# Designing a minibinder against a bacterial amino acid-binding protein

An arginine, long and positively charged, stands on a strand at this site on the target, a bacterial amino acid-binding protein. Around it lie small hydrophobic side chains, glycines and loops with exposed backbone. All structures and binding outcomes here come from computational prediction, not measurement.

Target sequence: MSKYKVERVDVWVSGLRDRSGALAKAFATLSDAGADLEFVIARRTPTLPGGGVVFFTPIVGEQQETAARALGADVVDSVQTLRVEGENAAGQGAKVAGALAAAEINMHGFSAAVIGDRFVAYIGFDSEADASKAEAVLAAL

Starting binder, 67 residues: SKTPEELIEEFLDSFPPLSEEDREEAERLMRKAIRENGGKYAQLELNGRHYLAVYDPEDDRYWAVEI

Computed backbone of the complex, before any changes:
Amino acid sequence: MSKYKVERVDVWVSGLRDRSGALAKAFATLSDAGADLEFVIARRTPTLPGGGVVFFTPIVGEQQETAARALGADVVDSVQTLRVEGENAAGQGAKVAGALAAAEINMHGFSAAVIGDRFVAYIGFDSEADASKAEAVLAAL
Amino acid sequence: SKTPEELIEEFLDSFPPLSEEDREEAERLMRKAIRENGGKYAQLELNGRHYLAVYDPEDDRYWAVEI
Repeated sequence: MSKYKVERVDVWVSGLRDRSGALAKAFATLSDAGADLEFVIARRTPTLPGGGVVFFTPIVGEQQETAARALGADVVDSVQTLRVEGENAAGQGAKVAGALAAAEINMHGFSAAVIGDRFVAYIGFDSEADASKAEAVLAAL
Repeated sequence: SKTPEELIEEFLDSFPPLSEEDREEAERLMRKAIRENGGKYAQLELNGRHYLAVYDPEDDRYWAVEI
């Protein structure tokens, strides 16, 4: 009946000083520890000269967590993230974002992609309360 | 080279005026990071915005990255 699978996910964050090769080394380290990353955003930031920030998920189990912390990453704890997955169709992003807007829930961030016939979105919220409300709203669609 | 106290003070002073509550909490979090991960980064909320304070050993300072 529900059109979407909605779940809480932990997103990890690290700063990247030397963009040349630093991201590739990070990916190799995580892969060697068994990580199978489903979502990664790496971007430059003007406030960290020659560097940027990377967000990534999922990290599962002690081996992967140890590898991530050794890279200087940790779980983002100030933003609560929902993973929303469903069959892709025209207007999925508008439907999801529109439902949250109608419920007056502000998003910290929204990232989405289509892979094959699946729509997947990662949506951040500024509080546990907002994430809980969003989870209920999206489960009812 | 700067002491941990100097690094933290320098970083926090670079923001628009912080409430006493924000400053105390940010200092607590940055000191926790120093104890637990060598001070590589700390996740902070300052003036209602979320930041990653990232230590840069080349510049011997923290940089703020909004997250």

Each variant is built on the running best, initially the starting binder, and compared with it. Substitutions are always in the binder.

## 1. Positions 41 and 67

The first variant changes Y to W at position 41 and I to N at position 67. Y41 lies against target G72 and D74, while I67 covers target F55 and makes a backbone hydrogen bond to H108.

Binding is predicted to weaken sharply, and no reliable pose emerges. A bulkier ring may fit poorly, or asparagine may be too polar for F55.

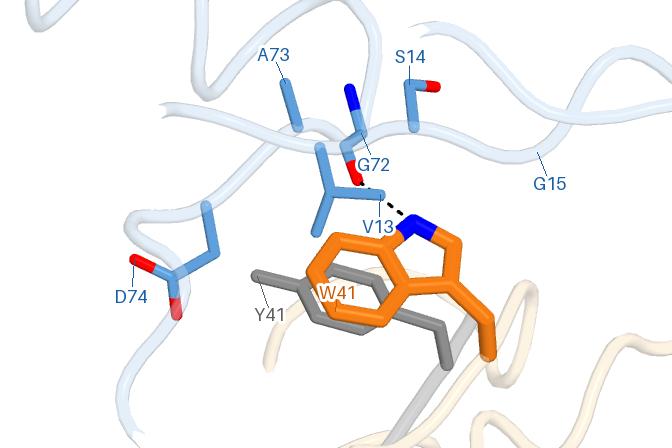
Y to W at position 41 near target G72 and D74, with the old side chain gray, the new one orange and target residues blue. Dashes in these pictures mark polar contacts in a single prediction; the text follows the consensus of the predictions, so the two can differ.

## 2. Positions 41 and 43

Next come Y to R at position 41 and Q to F at position 43. Beside Y41 on the first strand, Q43 hydrogen-bonds to the backbone of target V75 and D77.

The pair is predicted to weaken binding, leaving the placement uncertain. Phenylalanine's side chain cannot hydrogen-bond as an amide does, though losing the tyrosine may also matter.

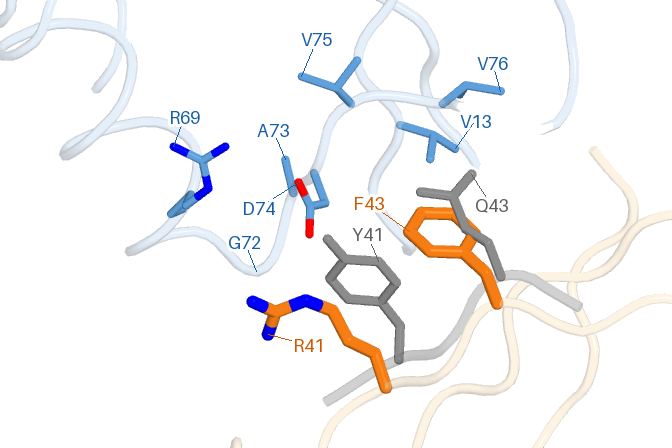
Y to R at position 41 and Q to F at position 43, with target G72, D74 and V75.

## 3. Positions 43 and 63

Q to F at position 43 now accompanies W to Y at position 63. W63, on the third strand, rests on target T47, L48 and P49.

Predicted binding falls steeply, without a dependable pose. The smaller ring may cover that loop less well, compounding the loss of the amide.

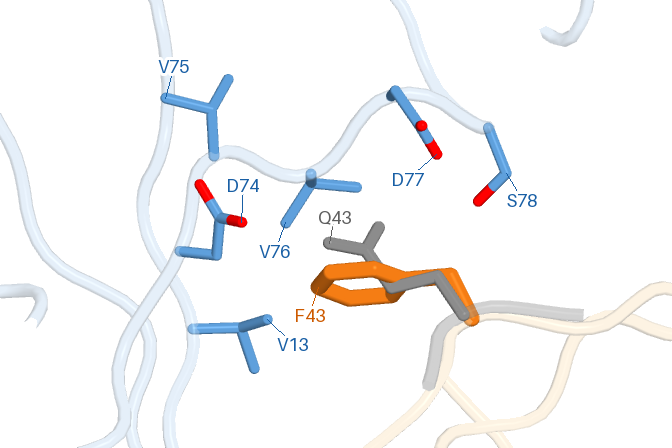
Q to F at position 43, with target V75 and D77.

## 4. Positions 52 and 63

This variant combines L to R at position 52 with W to Y at position 63. L52, on the middle strand, touches target V13, and W63 meets the loop around target L48.

It is predicted to weaken binding greatly and cannot be placed with confidence. Burying a charge against valine is one plausible cost.

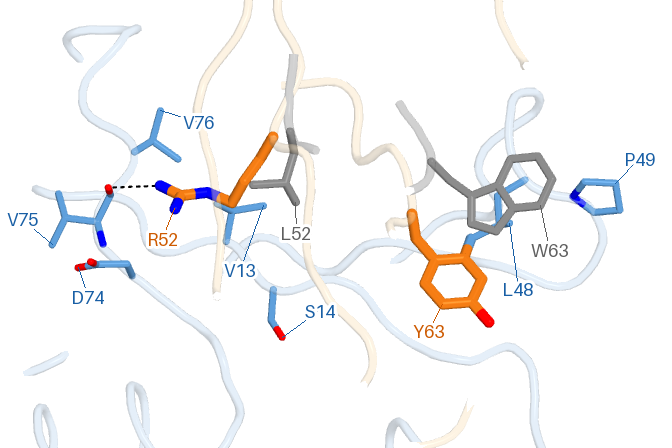
L to R at position 52 and W to Y at position 63, with target V13, L48 and P49.

## 5. Positions 56 and 64

The substitutions are D to N at position 56 and A to L at position 64. D56 forms a salt bridge with target R17, and the backbone of A64 bonds to target T47.

A large loss of binding is predicted, with no trustworthy pose. Asparagine lacks the charge for a salt bridge, and leucine may crowd the backbone contact.

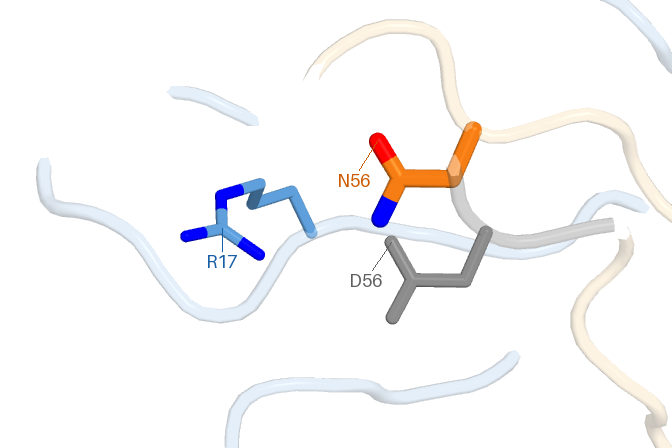
D to N at position 56, with target R17.

## 6. Positions 43 and 50

Q to Y at position 43 is paired with H to R at position 50. Q43 binds the target's loop backbone, and H50 sits against nearby target S78.

Modelled binding is far weaker and the pose unresolved. Both replacements are longer and may not fit along this loop.

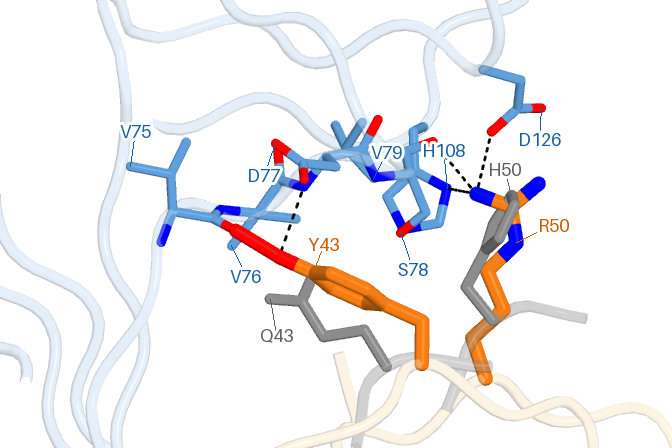
Q to Y at position 43 and H to R at position 50, with target V75, D77 and S78.

## 7. Positions 43 and 52

Q to Y at position 43 returns with L to V at position 52, altering the residues that meet the target's V75 and D77 backbone and its V13.

These are predicted to weaken binding severely, again without a credible pose. Tyrosine probably cannot mimic the amide, and valine may fall short of V13.

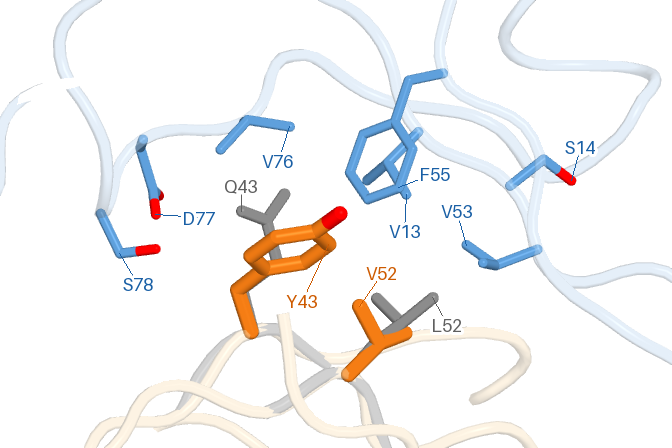
Q to Y at position 43 and L to V at position 52, laid onto the earlier design's pose, with target V13 and D77.

## 8. Positions 52 and 58

Here the changes are L to F at position 52 and E to D at position 58. L52 contacts target V13, while E58, in a loop, pairs with target R17.

The variant is predicted to strengthen binding and becomes the running best. F52 spreads across target V13, S14 and D74, and D58 forms salt bridges with target R17 and R19. The broader ring, the added charge pairing or both could be responsible.

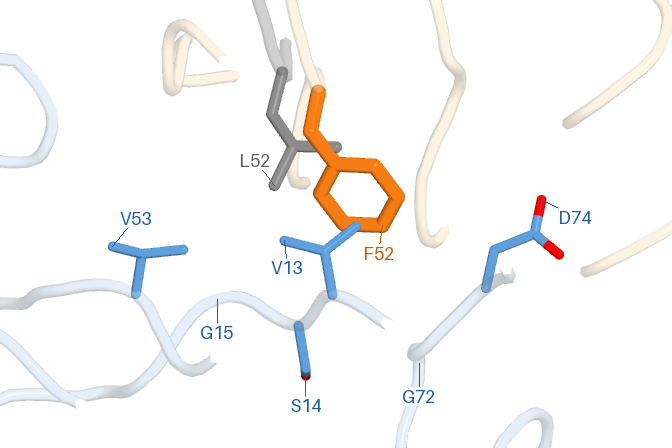
L to F at position 52, with target V13, S14 and D74.

## 9. Positions 29 and 54

L to K at position 29, in the second helix, comes with V to T at position 54, on the middle strand. Neither original residue touches the target consistently.

Predicted binding strengthens, and both substitutions are carried forward. K29 makes no steady contact and T54 only grazes target G15. F52 now reaches target A73, while W63 gains G15 and leaves P49. The binder may settle slightly differently, but the contacts offer no clear explanation.

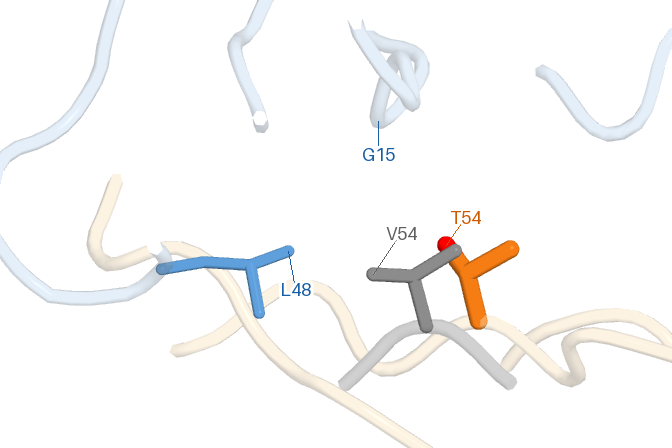
V to T at position 54, with target G15 and L48.

## 10. Positions 58 and 61

This variant takes D to R at position 58 and R to F at position 61. D58 by now only brushes target R19, and R61 has no lasting target contact.

Together they are predicted to strengthen binding, giving a new running best. R58 makes no steady contact, whereas F61 lies against target R17 and L48. An aromatic face suits both arginine and leucine, so F61 is the likelier contributor, though it is not tested alone.

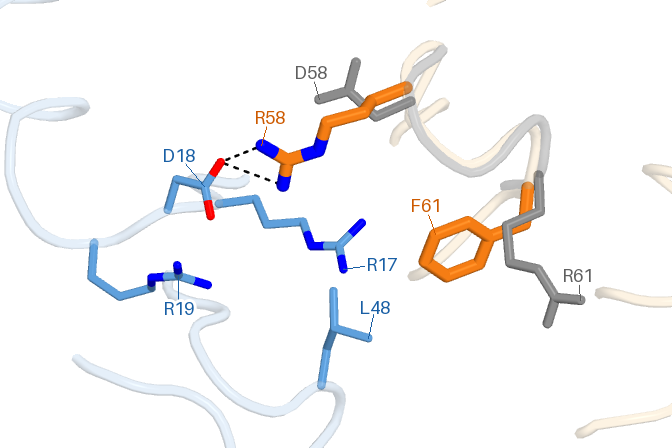
D to R at position 58 and R to F at position 61, with target R17, R19 and L48.

## 11. Positions 52 and 67

F to I at position 52 joins I to E at position 67. F52 spans target V13, S14, A73 and D74, and I67 rests on target F55.

Binding is expected to drop heavily, and no convincing pose appears. Isoleucine probably covers less than the ring, while glutamate is a poor partner for F55.

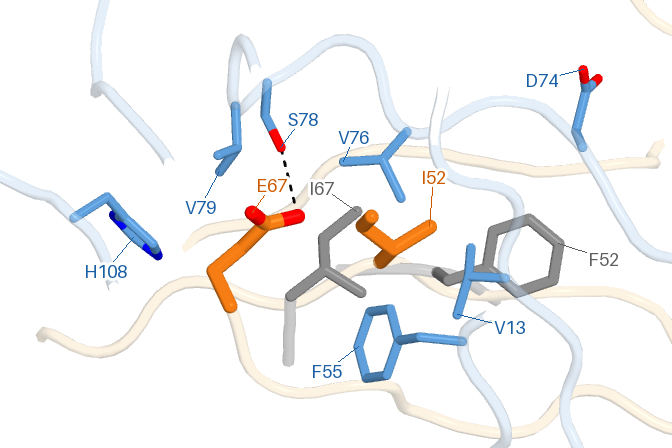
F to I at position 52 and I to E at position 67, with target V13, D74 and F55.

## 12. Positions 43 and 59

The changes are Q to I at position 43 and D to S at position 59. Q43 now hydrogen-bonds to target D74 as well as the V75 and D77 backbone, and D59 pairs with target R17.

This is predicted to weaken binding markedly, with the placement in doubt. Losing the amide, the charge or both could account for it.

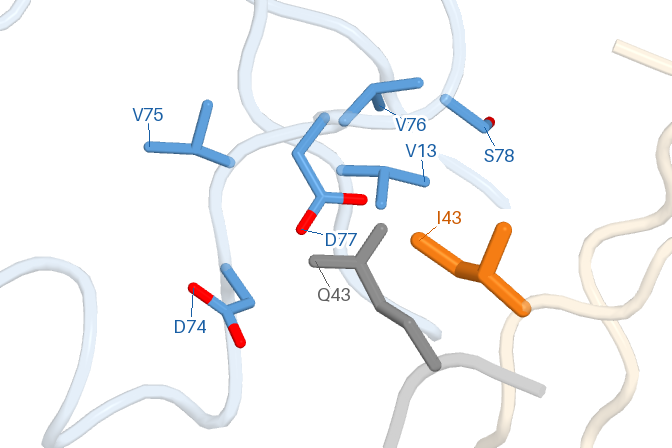
Q to I at position 43, with target D74, V75 and D77.

## 13. Positions 52 and 64

F to A at position 52 is combined with A to G at position 64. F52 covers the patch around target V13, and A64 makes the backbone bond to target T47.

Much weaker binding is predicted, and the pose is unreliable. Alanine likely leaves a gap, and glycine may loosen the strand.

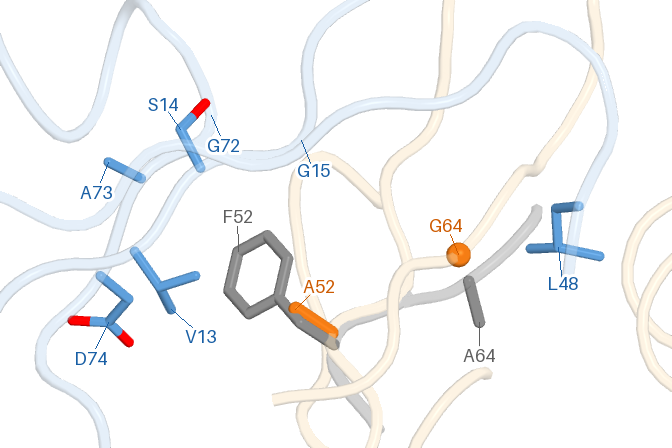
F to A at position 52 and A to G at position 64, with target V13, D74 and L48.

## 14. Positions 52 and 67

This pair is F to Y at position 52 and I to G at position 67, the residues lying against target V13 and F55 respectively.

Computed binding declines steeply, with no settled pose. The added hydroxyl may be hard to accommodate, but removing the side chain against F55 could suffice.

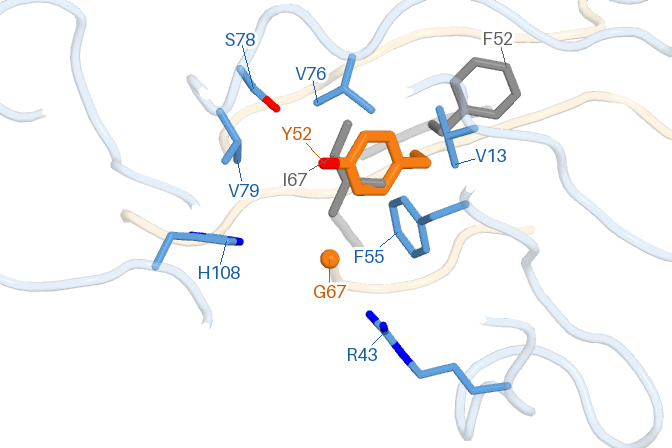
F to Y at position 52 and I to G at position 67, with target V13 and F55.

## 15. Positions 56 and 66

D to E at position 56 comes with E to V at position 66. D56 holds its salt bridge to target R17, and E66 barely reaches target R43.

The variant is predicted to weaken binding substantially. E56 keeps the charge but loses the salt bridge, suggesting that length matters too. V66 only skims target R43 and F55, and I67 regains its backbone bond to target H108 without offsetting the loss.

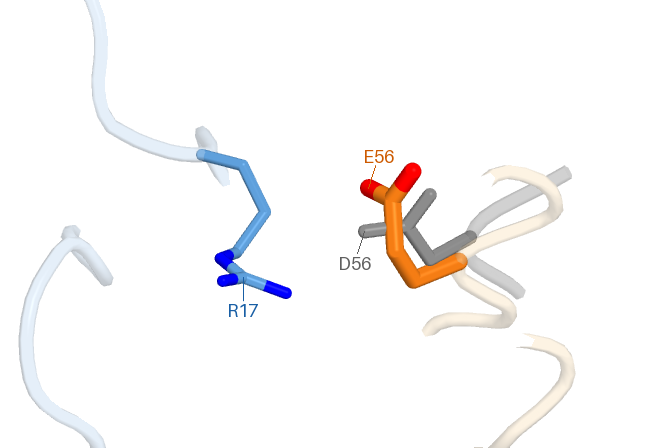
D to E at position 56, with target R17.

## 16. Positions 41 and 63

The substitutions are Y to N at position 41 and W to N at position 63. Y41 leans on target G72 and D74, and W63 now covers target G15, L16, L48 and G51.

Predicted binding is far weaker. N41 hydrogen-bonds to the backbone of target G72, but N63 makes only glancing contacts. Q43 loses its bond to target D74, and F61 leaves target L48. Small amides apparently cannot replace the packing of these rings.

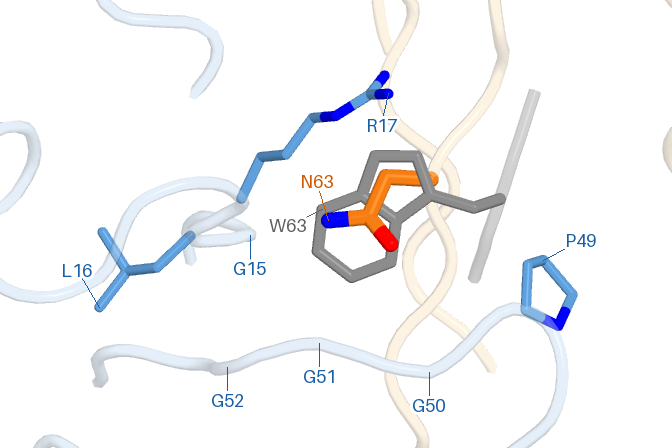
W to N at position 63, with target G15, L16 and G51.

## 17. Positions 41 and 43

Y to D at position 41 accompanies Q to Y at position 43. Both original residues engage the target loop that carries D74.

They are predicted to weaken binding drastically, and the pose is uncertain. Aspartate may repel target D74, while tyrosine again removes the amide.

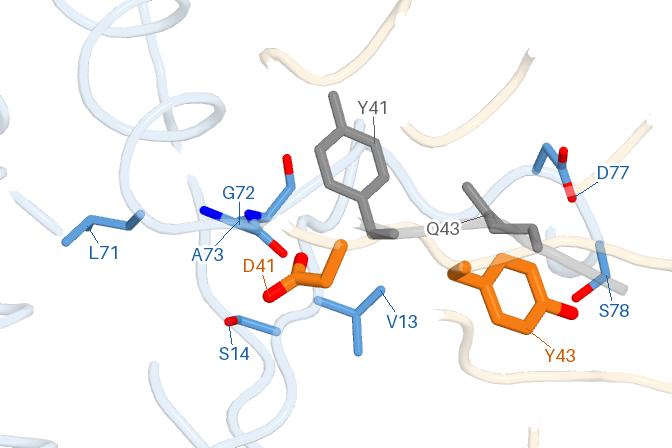
Y to D at position 41 and Q to Y at position 43, laid onto the earlier design's pose, with target G72, A73 and D77.

## 18. Positions 46 and 61

This variant makes L to I at position 46 and F to E at position 61. L46 has no steady target contact, and F61 lies on target R17 and L48.

A large predicted loss follows. E61 forms a salt bridge with R17 but gives up L48, and A64 loses its backbone bond to target T47. I46 stays clear of the target. Packing at position 61 seems more useful than another charge pair, although I46 could act indirectly.

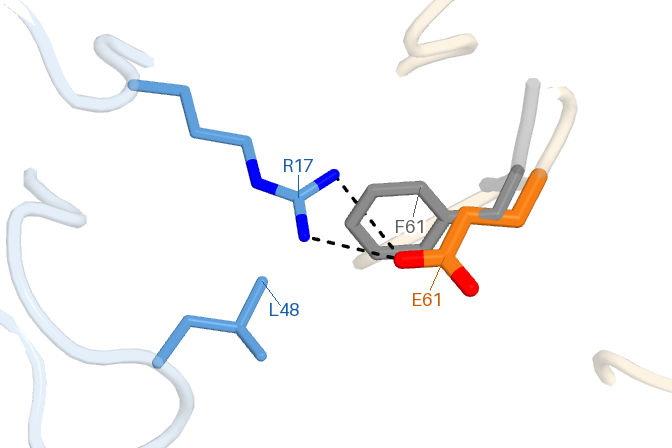
F to E at position 61, with target R17 and L48.

## 19. Positions 64 and 65

A to Q at position 64 is paired with V to S at position 65. The backbone of A64 bonds to target T47, and V65 nestles against target T45 and V53.

The pair is predicted to weaken binding. Q64 loses the backbone bond, and S65 keeps only V53. E66 and I67 gain backbone bonds to target R43 and H108, but Q43 loses its bond to target D74, and F52 leaves A73 and D74. The binder may shift toward one edge of the site at the other's expense.

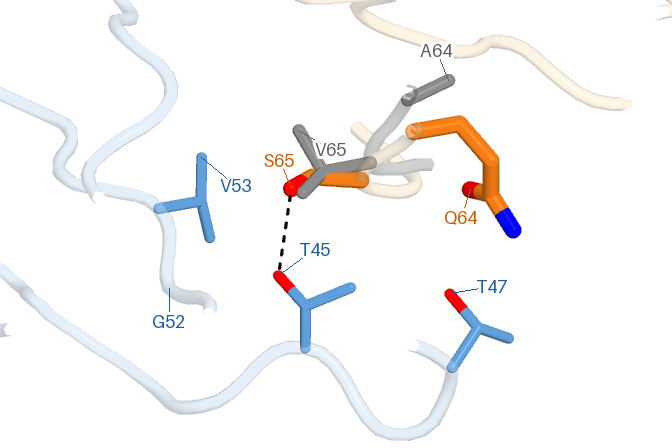
A to Q at position 64 and V to S at position 65, with target T45, T47 and V53.

## What the target wants

The best design is variant 10, carrying K29, T54, F52, R58 and F61. It is predicted to bind far more strongly than the starting binder, with a confidently modelled interface.

Final binder: SKTPEELIEEFLDSFPPLSEEDREEAERKMRKAIRENGGKYAQLELNGRHYFATYDPRDDFYWAVEI

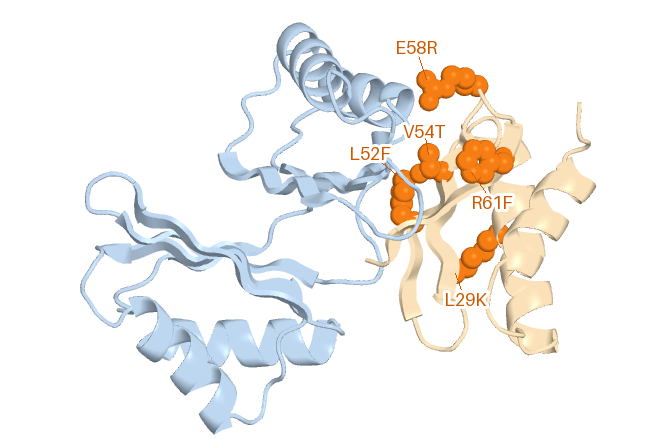
The whole final complex, with the target pale blue, the binder pale orange and side chains that differ from the start as orange spheres.

Because substitutions come in pairs, preferences at single positions are inferences. The predictions favor aromatic packing from the binder's strands: Y41 on target G72 and D74, F52 across target V13, S14, A73 and D74, F61 on target R17 and L48, and W63 over target G15, L16, L48 and G51.

They also favor precise polar contacts: the amide of Q43 along the target loop from D74 to D77, and short acids at positions 56 and 59 for target R17. Position 58 need not be acidic. H50 meets target S78, a small A64 keeps the backbone bond to target T47, and hydrophobic V65 and I67 cover target V53 and F55.

The changes to avoid, by these predictions, are replacing Q43 with a ring or branched side chain, shrinking the aromatics, neutralizing or lengthening D56, and putting a polar residue or glycine against target F55. A new hydrogen bond or salt bridge does not appear to repay lost packing.